Mutating an antibody Fv against a Thermoprotei DNA polymerase beta domain

The binder covered a largely helical surface of the DNA polymerase beta domain protein region from Thermoprotei, where hydrophobic side chains lie among lysines.

Target: MVDSRLKLLREWKKVVQVFASIVKMLYPESEVYLFGGAAEKRLTVLSDIDVMVVLRERVTPEKRVEVIARIWETLEKAGIPPYYPLEIHVVDPKTLEEYKRRGAKLIKLA

Starting Fv: VH: EVQLQESGTELVKPGASVKISCKASGYTSDLSINHWVKQRPEQGLEWIGYINPYYGTIKYNEKFKVKATLTADQSSSTAYMQLNSLTSEDSAVYFCKRETVSFNFVEYWGQGTTLTVSS VL: DIELTQSPSSLSASLGGKVTITCKASQDDRIVIGWYQHKPGKGPRLLIHYTDELQPGIPSRFRGSGSGRDYSFSISNLEGGDIATYYCLQLELPMTFGGGTKLEIK

Folding the sequences together gives this model.
């Protein structure tokens, strides 16, 4: 049981690849990035994996909730459990540029 | 479990169009993606594009954006590729590939469709 | 576009031997590499996915490794059935294949 959770965390690169594929399928004009601890190679077993979805439209709080819910529904179809420590950030291009300007390490996934 | 059956060998004249099919037998899902790949002896393998018919997602390699049109019929589990304005450069073997986006990755390939464009 | 430089373009080896094929990516993106076996008259066969994950039914004498820009693939205990052309593939759009490696066994 503990080993199953640790296996999922060890295979996080595979999970982020599935994530990126799903996001591009649902939102073809989006950009997908890895950032935070995973992008900076500082993950621990207790870390969340930070991923960013950049939409071409303005992202209201209502839109963000809708997009995250749709992505998780589809991730579950792909075999990713809903308790997986993937933290999804849905942003617009303006917010992406703010991250870049602050020097955040972003690895483009798709 | 899934088998992909492509349409048979085609012999066509320059300037014509052809539509190649790829029918899947067995289970498909909303997350299935149908790819097309071109093979010529000196060029190796080239990715043409893919389609997911459930979400309506289509992506093309820019090199093939004008040459190829991808469609699919989800009810018959069949993907199609139409090639237009055929020239001798289009003579090749064309493979379809189906993958399903999943943590446990699985993919299947068709047998290939040989297209010969001759005057 | 990400280009894959696959080496060597051809090689010859003895039964029971070992060969290694490399792919070098043009960019240091976090790419995923697949390794394919292709025989004339058949569709390509995926051997290794996610750089190092062996596909079901593929013998463990096939192995993949790598990160960053540098990826390698090896076949141990070579058998006559391994005569084929081998390709690496990266999955960022547009997907691109390496130039291929034609393996002959003497």
């Amino acid at each position: 049981m503990v080993d199953s959770r640790l296996k999922l965390l060890r295979e996080w690169k595979k999970v982020v690849q599935v994530f990126a594929s799903i996001v591009k399928m649902l939102y073809p004009e989006s950009e997908v990035y890895l950032f935070g601890g995973a992008a900076e190679k500082r993950l621990t077993v207790l870390s969340d994996i930070d991923v960013m979805v950049v939409l071409r439209e303005r992202v209201t709080p209502e839109k963000r909730v809708e997009v995250i819910a749709r992505i998780w529904e589809t991730l579950e179809k792909a075999g990713i459990p809903p308790y997986y420590p993937l933290e999804i950030h849905v942003v617009d291009p303006k917010t992406l540029e703010e991250y870049k300007r602050r020097g955040a390490k972003l690895i483009k996934l798709a | 479990e899934v088998q992909l059956q492509e349409s048979g060998t085609e012999l066509v004249k320059p300037g014509a169009s052809v539509k190649i099919s790829c029918k899947a037998s067995g289970y498909t899902s909303d997350l299935s993606i149908n790819h097309w790949v071109k093979q010529r002896p000196e060029q190796g393998l080239e990715w043409i594009g893919y389609i997911n018919p459930y979400y309506g997602t289509i992506k093309y390699n820019e090199k093939f954006k004008v040459k190829a049109t991808l469609t699919a019929d989800q009810s018959s589990s069949t993907a199609y590729m139409q090639l237009n304005s055929l020239t001798s450069e289009d003579s090749a073997v064309y493979f379809c590939k189906r993958e399903t986006v999943s943590f446990n990755f699985v993919e299947y390939w068709g047998q290939g469709t040989t297209l010969t464009v001759s005057s | 576009d990400i280009e894959l430089t696959q080496s060597p373009s051809s090689l010859s080896a003895s039964l029971g031997g070992k060969v290694t094929i490399t792919c070098k990516a043009s960019q240091d993106d976090r790419i995923v590499i697949g390794w394919y076996q292709h025989k004339p008259g058949k569709g390509p066969r995926l051997l290794i996915h996610y750089t190092d994950e062996l596909q079901p039914g593929i013998p463990s004498r096939f192995r993949g490794s790598g990160s960053g820009r540098d990826y390698s693939f090896s076949i141990s205990n070579l058998e006559g059935g391994d005569i084929a052309t081998y390709y690496c593939l990266q999955l960022e759009l547009p997907m691109t294949f390496g130039g291929g490696t034609k393996l002959e066994i003497k």

Every structure and binding effect described here was computed, and none was measured. Numbering is sequential along each chain. H: and L: mark the binder's heavy and light chains, and unprefixed residues belong to the target. Each design was built on, and compared with, the best so far, called the reference.

1. H:Y55I and H:T57V altered CDR-H2, where H:Tyr55 packed on Met25 and Leu26, and H:Thr57 touched Met25 and hydrogen-bonded to its backbone. Predicted affinity fell sharply. H:Ile55 traded Met25 for Pro28, while H:Val57, lacking a hydroxyl, made no steady contact. A weaker hold on Met25 was the likely cause, although H:Asn52 picked up a backbone bond there.

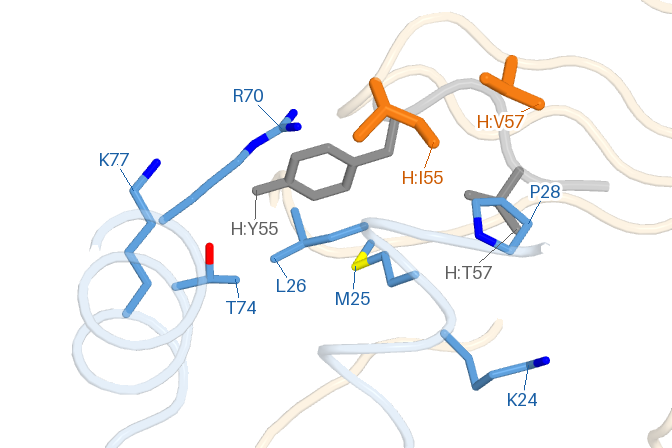
H:Y55I and H:T57V near Met25, Leu26 and Pro28, with old side chains gray, new ones orange and target residues blue. Dashes in these pictures mark polar contacts in a single prediction; the text counts only contacts that most of the models share.

2. H:T57N replaced the same Met25-bonding threonine, and L:D52N changed a CDR-L2 residue without steady contact. The pair was predicted to be beneficial and became the reference. H:Asn57 kept both interactions with Met25, and the H:Phe103 backbone gained a hydrogen bond to Lys14. These small differences did not clearly explain the gain.

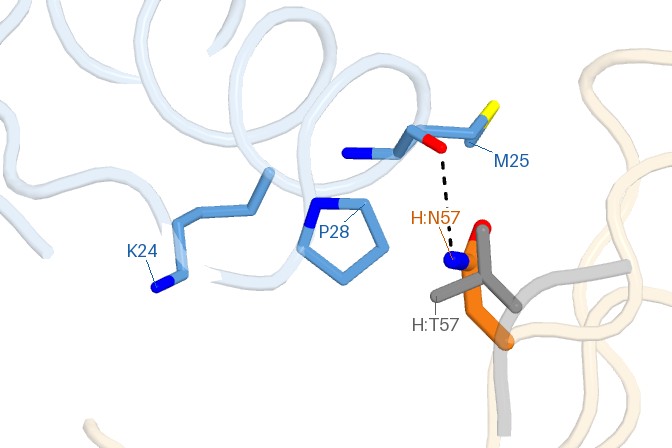
H:T57N beside Lys24, Met25 and Pro28.

3. H:S102F and H:F103E changed CDR-H3. Both original residues hydrogen-bonded to the Ala78 backbone, and H:Phe103 packed against Lys7, Leu8, Glu11, Lys14, Val15 and Ile80. The prediction was strongly deleterious. No reliable complex emerged, plausibly because a ring crowded the serine's site while a carboxylate faced a partly hydrophobic patch.

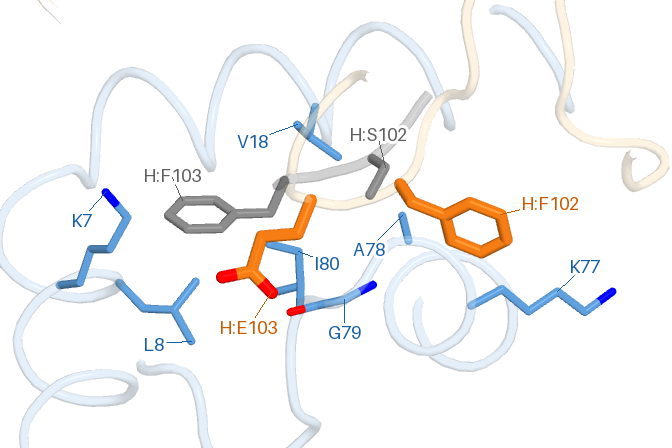
H:S102F and H:F103E overlaid on the earlier pose, near Leu8, Ala78 and Ile80.

4. H:L31I reshaped a CDR-H1 leucine lying against Thr74, Lys77 and Ala78, and H:S102W replaced the serine bonded to Ala78. Predicted affinity dropped steeply. The binder could not be placed with confidence; bulk at H:102 was again suspect, though branching at H:31 may have contributed.

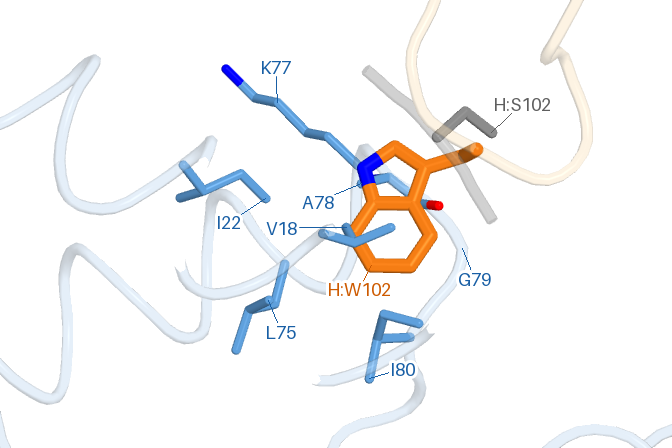
H:S102W overlaid on the earlier pose, near Lys77, Ala78 and Ile80.

5. H:Y55F removed the hydroxyl from the ring on Met25 and Leu26, while L:R30Q replaced a CDR-L1 arginine touching Ile107. This design was predicted to be deleterious. H:Phe55 retained only Met25, L:Gln30 grazed Lys13, and H:Val101 lost Ile22. The hydroxyl may have helped seat the ring.

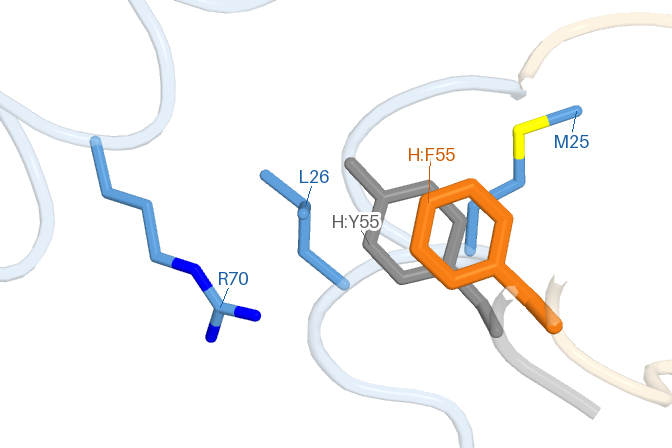
H:Y55F beside Met25, Leu26 and Arg70.

6. H:L31F enlarged the leucine on Thr74, Lys77 and Ala78, and L:R30S shortened the arginine on Ile107. A large fall in predicted affinity followed. No dependable pose was found, perhaps because a rigid ring fitted poorly against the helix.

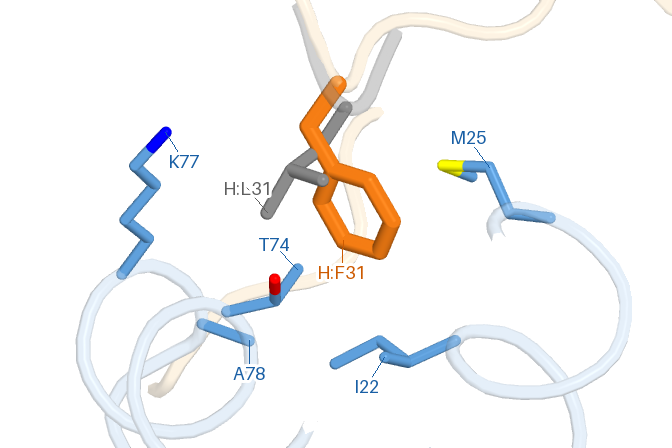
H:L31F overlaid on the earlier pose, near Thr74, Lys77 and Ala78.

7. H:V101I extended a CDR-H3 valine packed on Ser21, Ile22 and Met25; H:F105Y and L:I33L changed residues without steady contacts. The combination was predicted to be neutral, and the reference stood. H:Ile101 kept the same partners, suggesting room for an extra carbon, while small gains and losses occurred elsewhere.

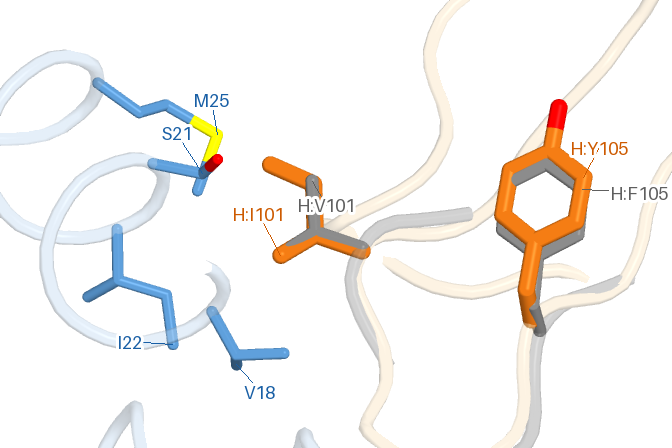
H:V101I and H:F105Y, with Ser21, Ile22 and Met25.

8. H:Y55S removed the ring covering Met25 and Leu26, and H:S102G removed the side chain bonded to Ala78. Together they were predicted to be highly deleterious. The modelled binding mode became uncertain, probably reflecting lost packing, lost hydrogen bonding or a more flexible CDR-H3.

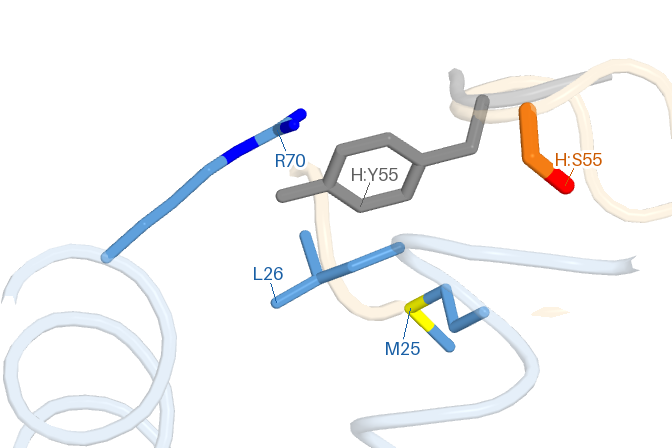
H:Y55S overlaid on the earlier pose, near Met25 and Leu26.

9. H:V101I, at the site on Ser21, Ile22 and Met25, was combined with L:V32F, whose valine barely reached Gln17, and L:P94T, whose proline had no steady contact. Predicted affinity rose, and all three were carried forward. L:Phe32 packed on Lys13, Lys14 and Gln17, and the L:Leu91 backbone bonded to Gln17. Since H:Ile101 gained no partners, the new ring was the likeliest contributor, though it was not tested alone.

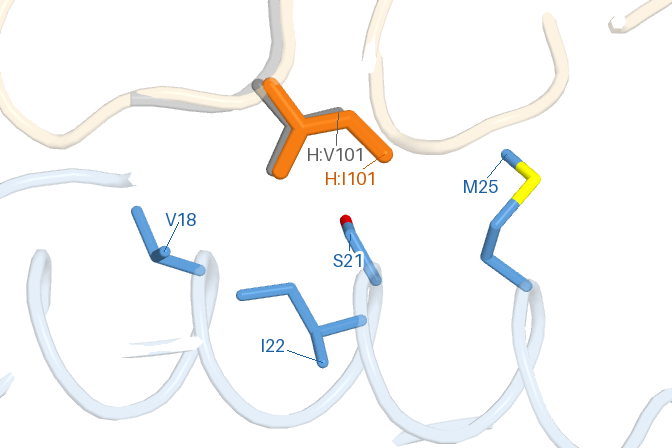
H:V101I among Val18, Ser21, Ile22 and Met25.

10. H:I33V trimmed a CDR-H1 contact with Met25, and H:Y54K replaced a tyrosine with no steady partner. The predicted effect was deleterious. H:Val33 still touched Met25, but H:Ser102 lost its Ala78 bond and H:Lys59 approached the like-charged Lys24. Added positive charge may have suited this lysine-rich surface poorly.

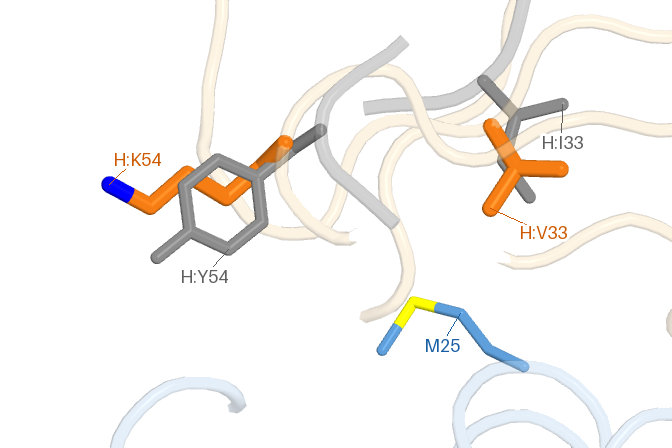
H:I33V and H:Y54K, with Met25.

11. H:I101H, L:F32D and L:L93W replaced three hydrophobic contacts: H:Ile101 on Ser21, Ile22 and Met25, L:Phe32 on Lys13, Lys14 and Gln17, and L:Leu93 on Ser21 and Lys24. Predicted affinity plummeted. No credible pose remained; added polarity at the first two sites or bulk at the third could have been responsible.

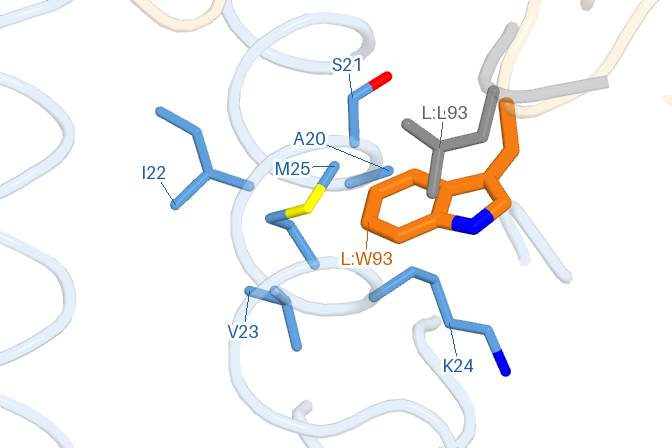
L:L93W overlaid on the earlier pose, near Ser21, Lys24 and Met25.

12. H:I33V, shortening the isoleucine on Met25, was paired with L:R30I, whose arginine now only brushed Leu109. The design was predicted to be beneficial and became the reference. Neither new residue made steady contact, but L:Asp29 formed a salt bridge with Lys105, H:Ile101 reached Val18, and H:Tyr50 packed on Met25. L:Glu53 lost its salt bridge with Lys14. The benefit seemed indirect, perhaps from removing a positive charge near Lys105.

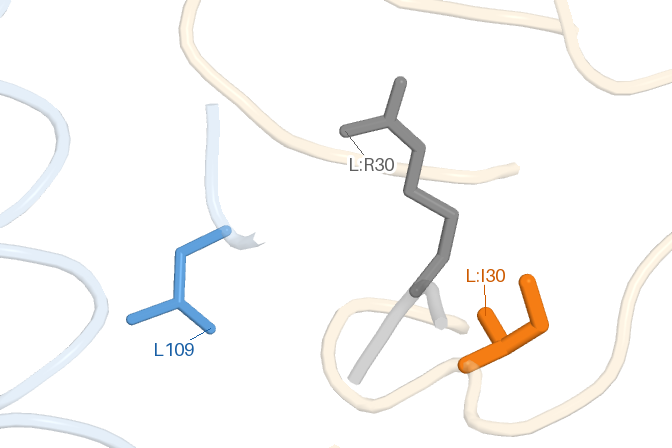
L:R30I near Leu109.

13. L:F32Y added a hydroxyl to the ring now on Val16, Gln17 and Leu109. L:Y50D replaced a CDR-L2 tyrosine that packed on Lys13, Lys14 and Gln17 and hydrogen-bonded to the last. Predicted affinity fell. L:Tyr32 shifted to Lys14 and Gln17, and L:Asp50 only skimmed Glu11 and Lys14. Lost packing along this helix was the probable cost.

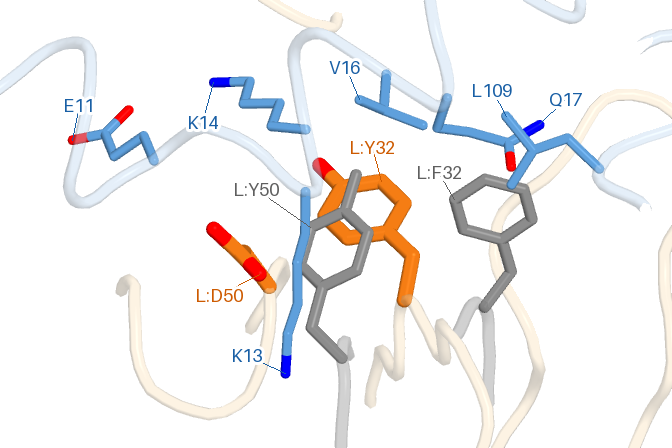
L:F32Y and L:Y50D near Lys14, Val16, Gln17 and Leu109.

14. H:L31K, H:N57R and L:I31L changed, respectively, the leucine on Thr74, Lys77 and Ala78, the asparagine bonded to Met25, and an isoleucine on Trp12 and Lys13. The set was predicted to be deleterious. L:Leu31 kept its partners and H:Arg57 added Leu26 and Pro28, but H:Lys31 scarcely touched Lys77, and the H:Asp30 salt bridge and H:Ser102 hydrogen bond disappeared. Lost leucine packing and charge repulsion may have outweighed the gains.

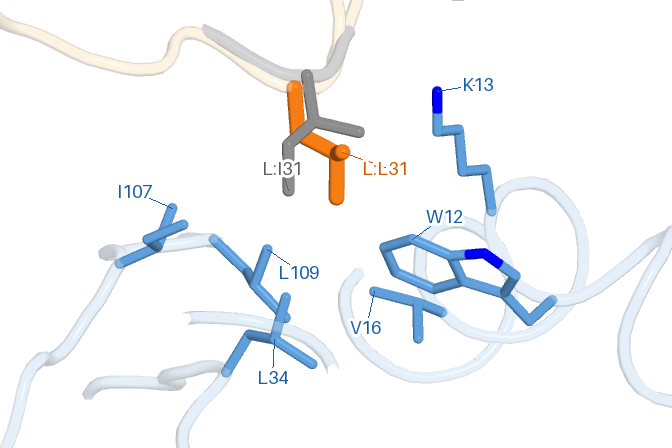
L:I31L beside Trp12 and Lys13.

15. H:N57D charged the residue bonded to the Met25 backbone, and L:D29S replaced the aspartate that paired with Lys105 and touched Ile107. Predicted affinity declined. H:Asp57 still packed on Met25 but lost the hydrogen bond, as expected if an amide donor had been serving a backbone carbonyl. L:Ser29 could form no salt bridge, so either loss may have mattered.

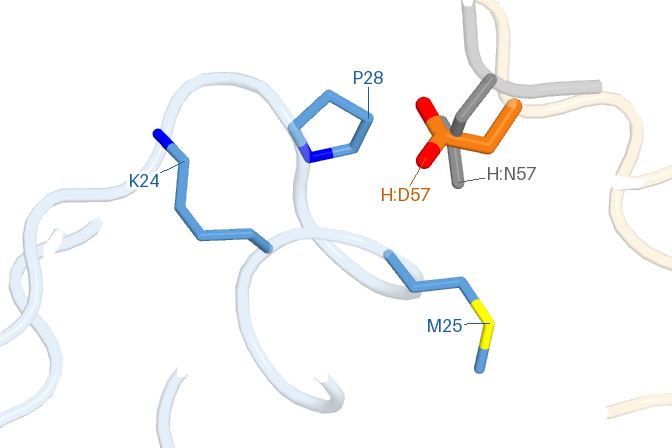
H:N57D beside Lys24, Met25 and Pro28.

16. H:N52R and H:N57L replaced two asparagines touching Met25, the second also bonded to its backbone. The predicted effect was severely deleterious. H:Arg52 still touched Met25, but H:Leu57 moved to Pro28 without the hydrogen bond, and H:Tyr50 and H:Tyr55 lost contacts. The larger side chains probably disturbed the cluster around Met25.

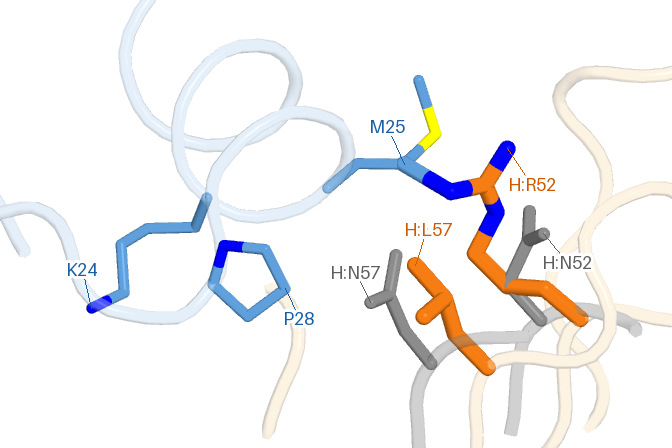
H:N52R and H:N57L near Lys24, Met25 and Pro28.

17. H:D30N neutralized the salt-bridge partner of Lys77, and H:Y50L replaced a ring on Met25. The result was predicted to be neutral, leaving the reference unchanged. Both contacts vanished, as did the H:Ser102 bond, while L:His49 gained packing on Gln17. The lost interactions apparently contributed little or were compensated.

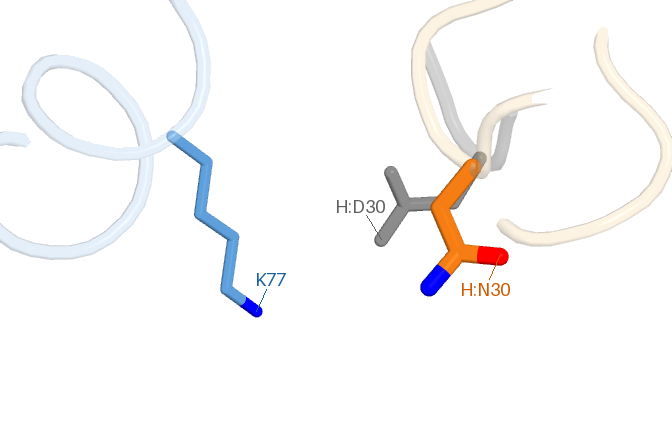
H:D30N near Lys77.

18. L:Y50E replaced the tyrosine on Lys13, Lys14 and Gln17, and L:L91Q changed a CDR-L3 residue whose backbone bonded to Gln17. Predicted affinity went down. L:Gln91 kept that bond, but L:Glu50 touched only Lys14, and H:Asn57 lost its Met25 bond. An acid again seemed a poor substitute for the ring, despite the nearby lysines.

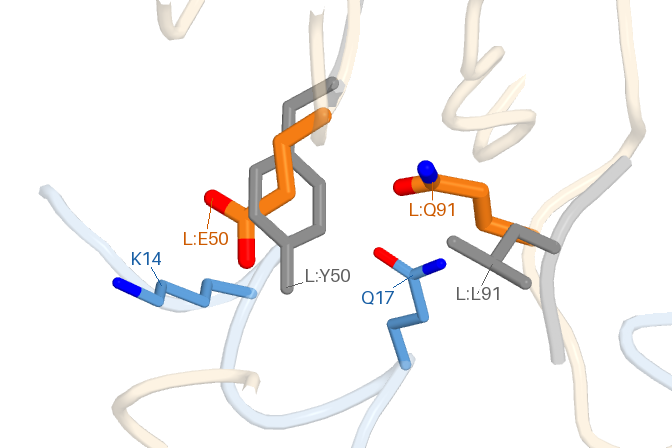
L:Y50E and L:L91Q near Lys14 and Gln17, with the old binder overlaid on the new pose.

Design 12 was the best overall. It carried H:I33V, H:T57N, H:V101I, L:R30I, L:V32F, L:D52N and L:P94T, had a confidently modelled interface, and was predicted to bind far better than the starting Fv.

Final Fv: VH: EVQLQESGTELVKPGASVKISCKASGYTSDLSVNHWVKQRPEQGLEWIGYINPYYGNIKYNEKFKVKATLTADQSSSTAYMQLNSLTSEDSAVYFCKRETISFNFVEYWGQGTTLTVSS VL: DIELTQSPSSLSASLGGKVTITCKASQDDIIFIGWYQHKPGKGPRLLIHYTNELQPGIPSRFRGSGSGRDYSFSISNLEGGDIATYYCLQLELTMTFGGGTKLEIK

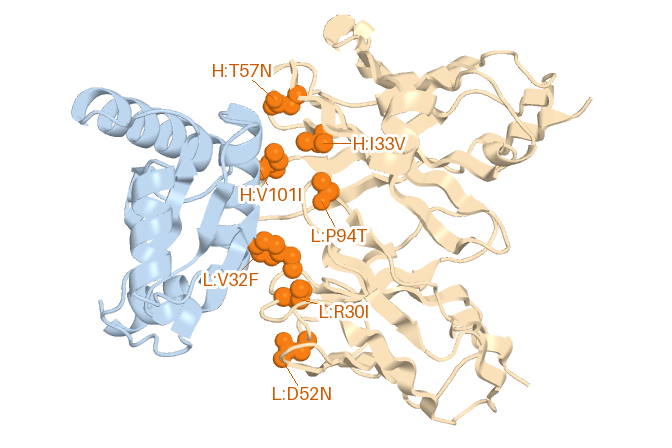
The final complex, with the target pale blue, the binder pale orange and mutated side chains as orange spheres.

Because mutations came in groups, preferences at single positions remain inferences. Around Met25, the predictions favored tyrosine at H:55, a compact hydrogen-bond donor at H:57 and valine or isoleucine at H:101. Near Ala78, they favored leucine at H:31, serine at H:102 and phenylalanine at H:103, which also reached Val15 and Ile80. Along the helix from Lys13 to Gln17, they favored aromatic rings at L:32 and L:50. Aspartate at L:29 appeared to suit Lys105, whereas the salt bridge to Lys77 seemed dispensable. The predictions disfavored designs with bulk at H:102, acids in place of contacting rings, added positive charge in CDR-H1 or CDR-H2, or no hydrogen bond from H:57 to the Met25 backbone.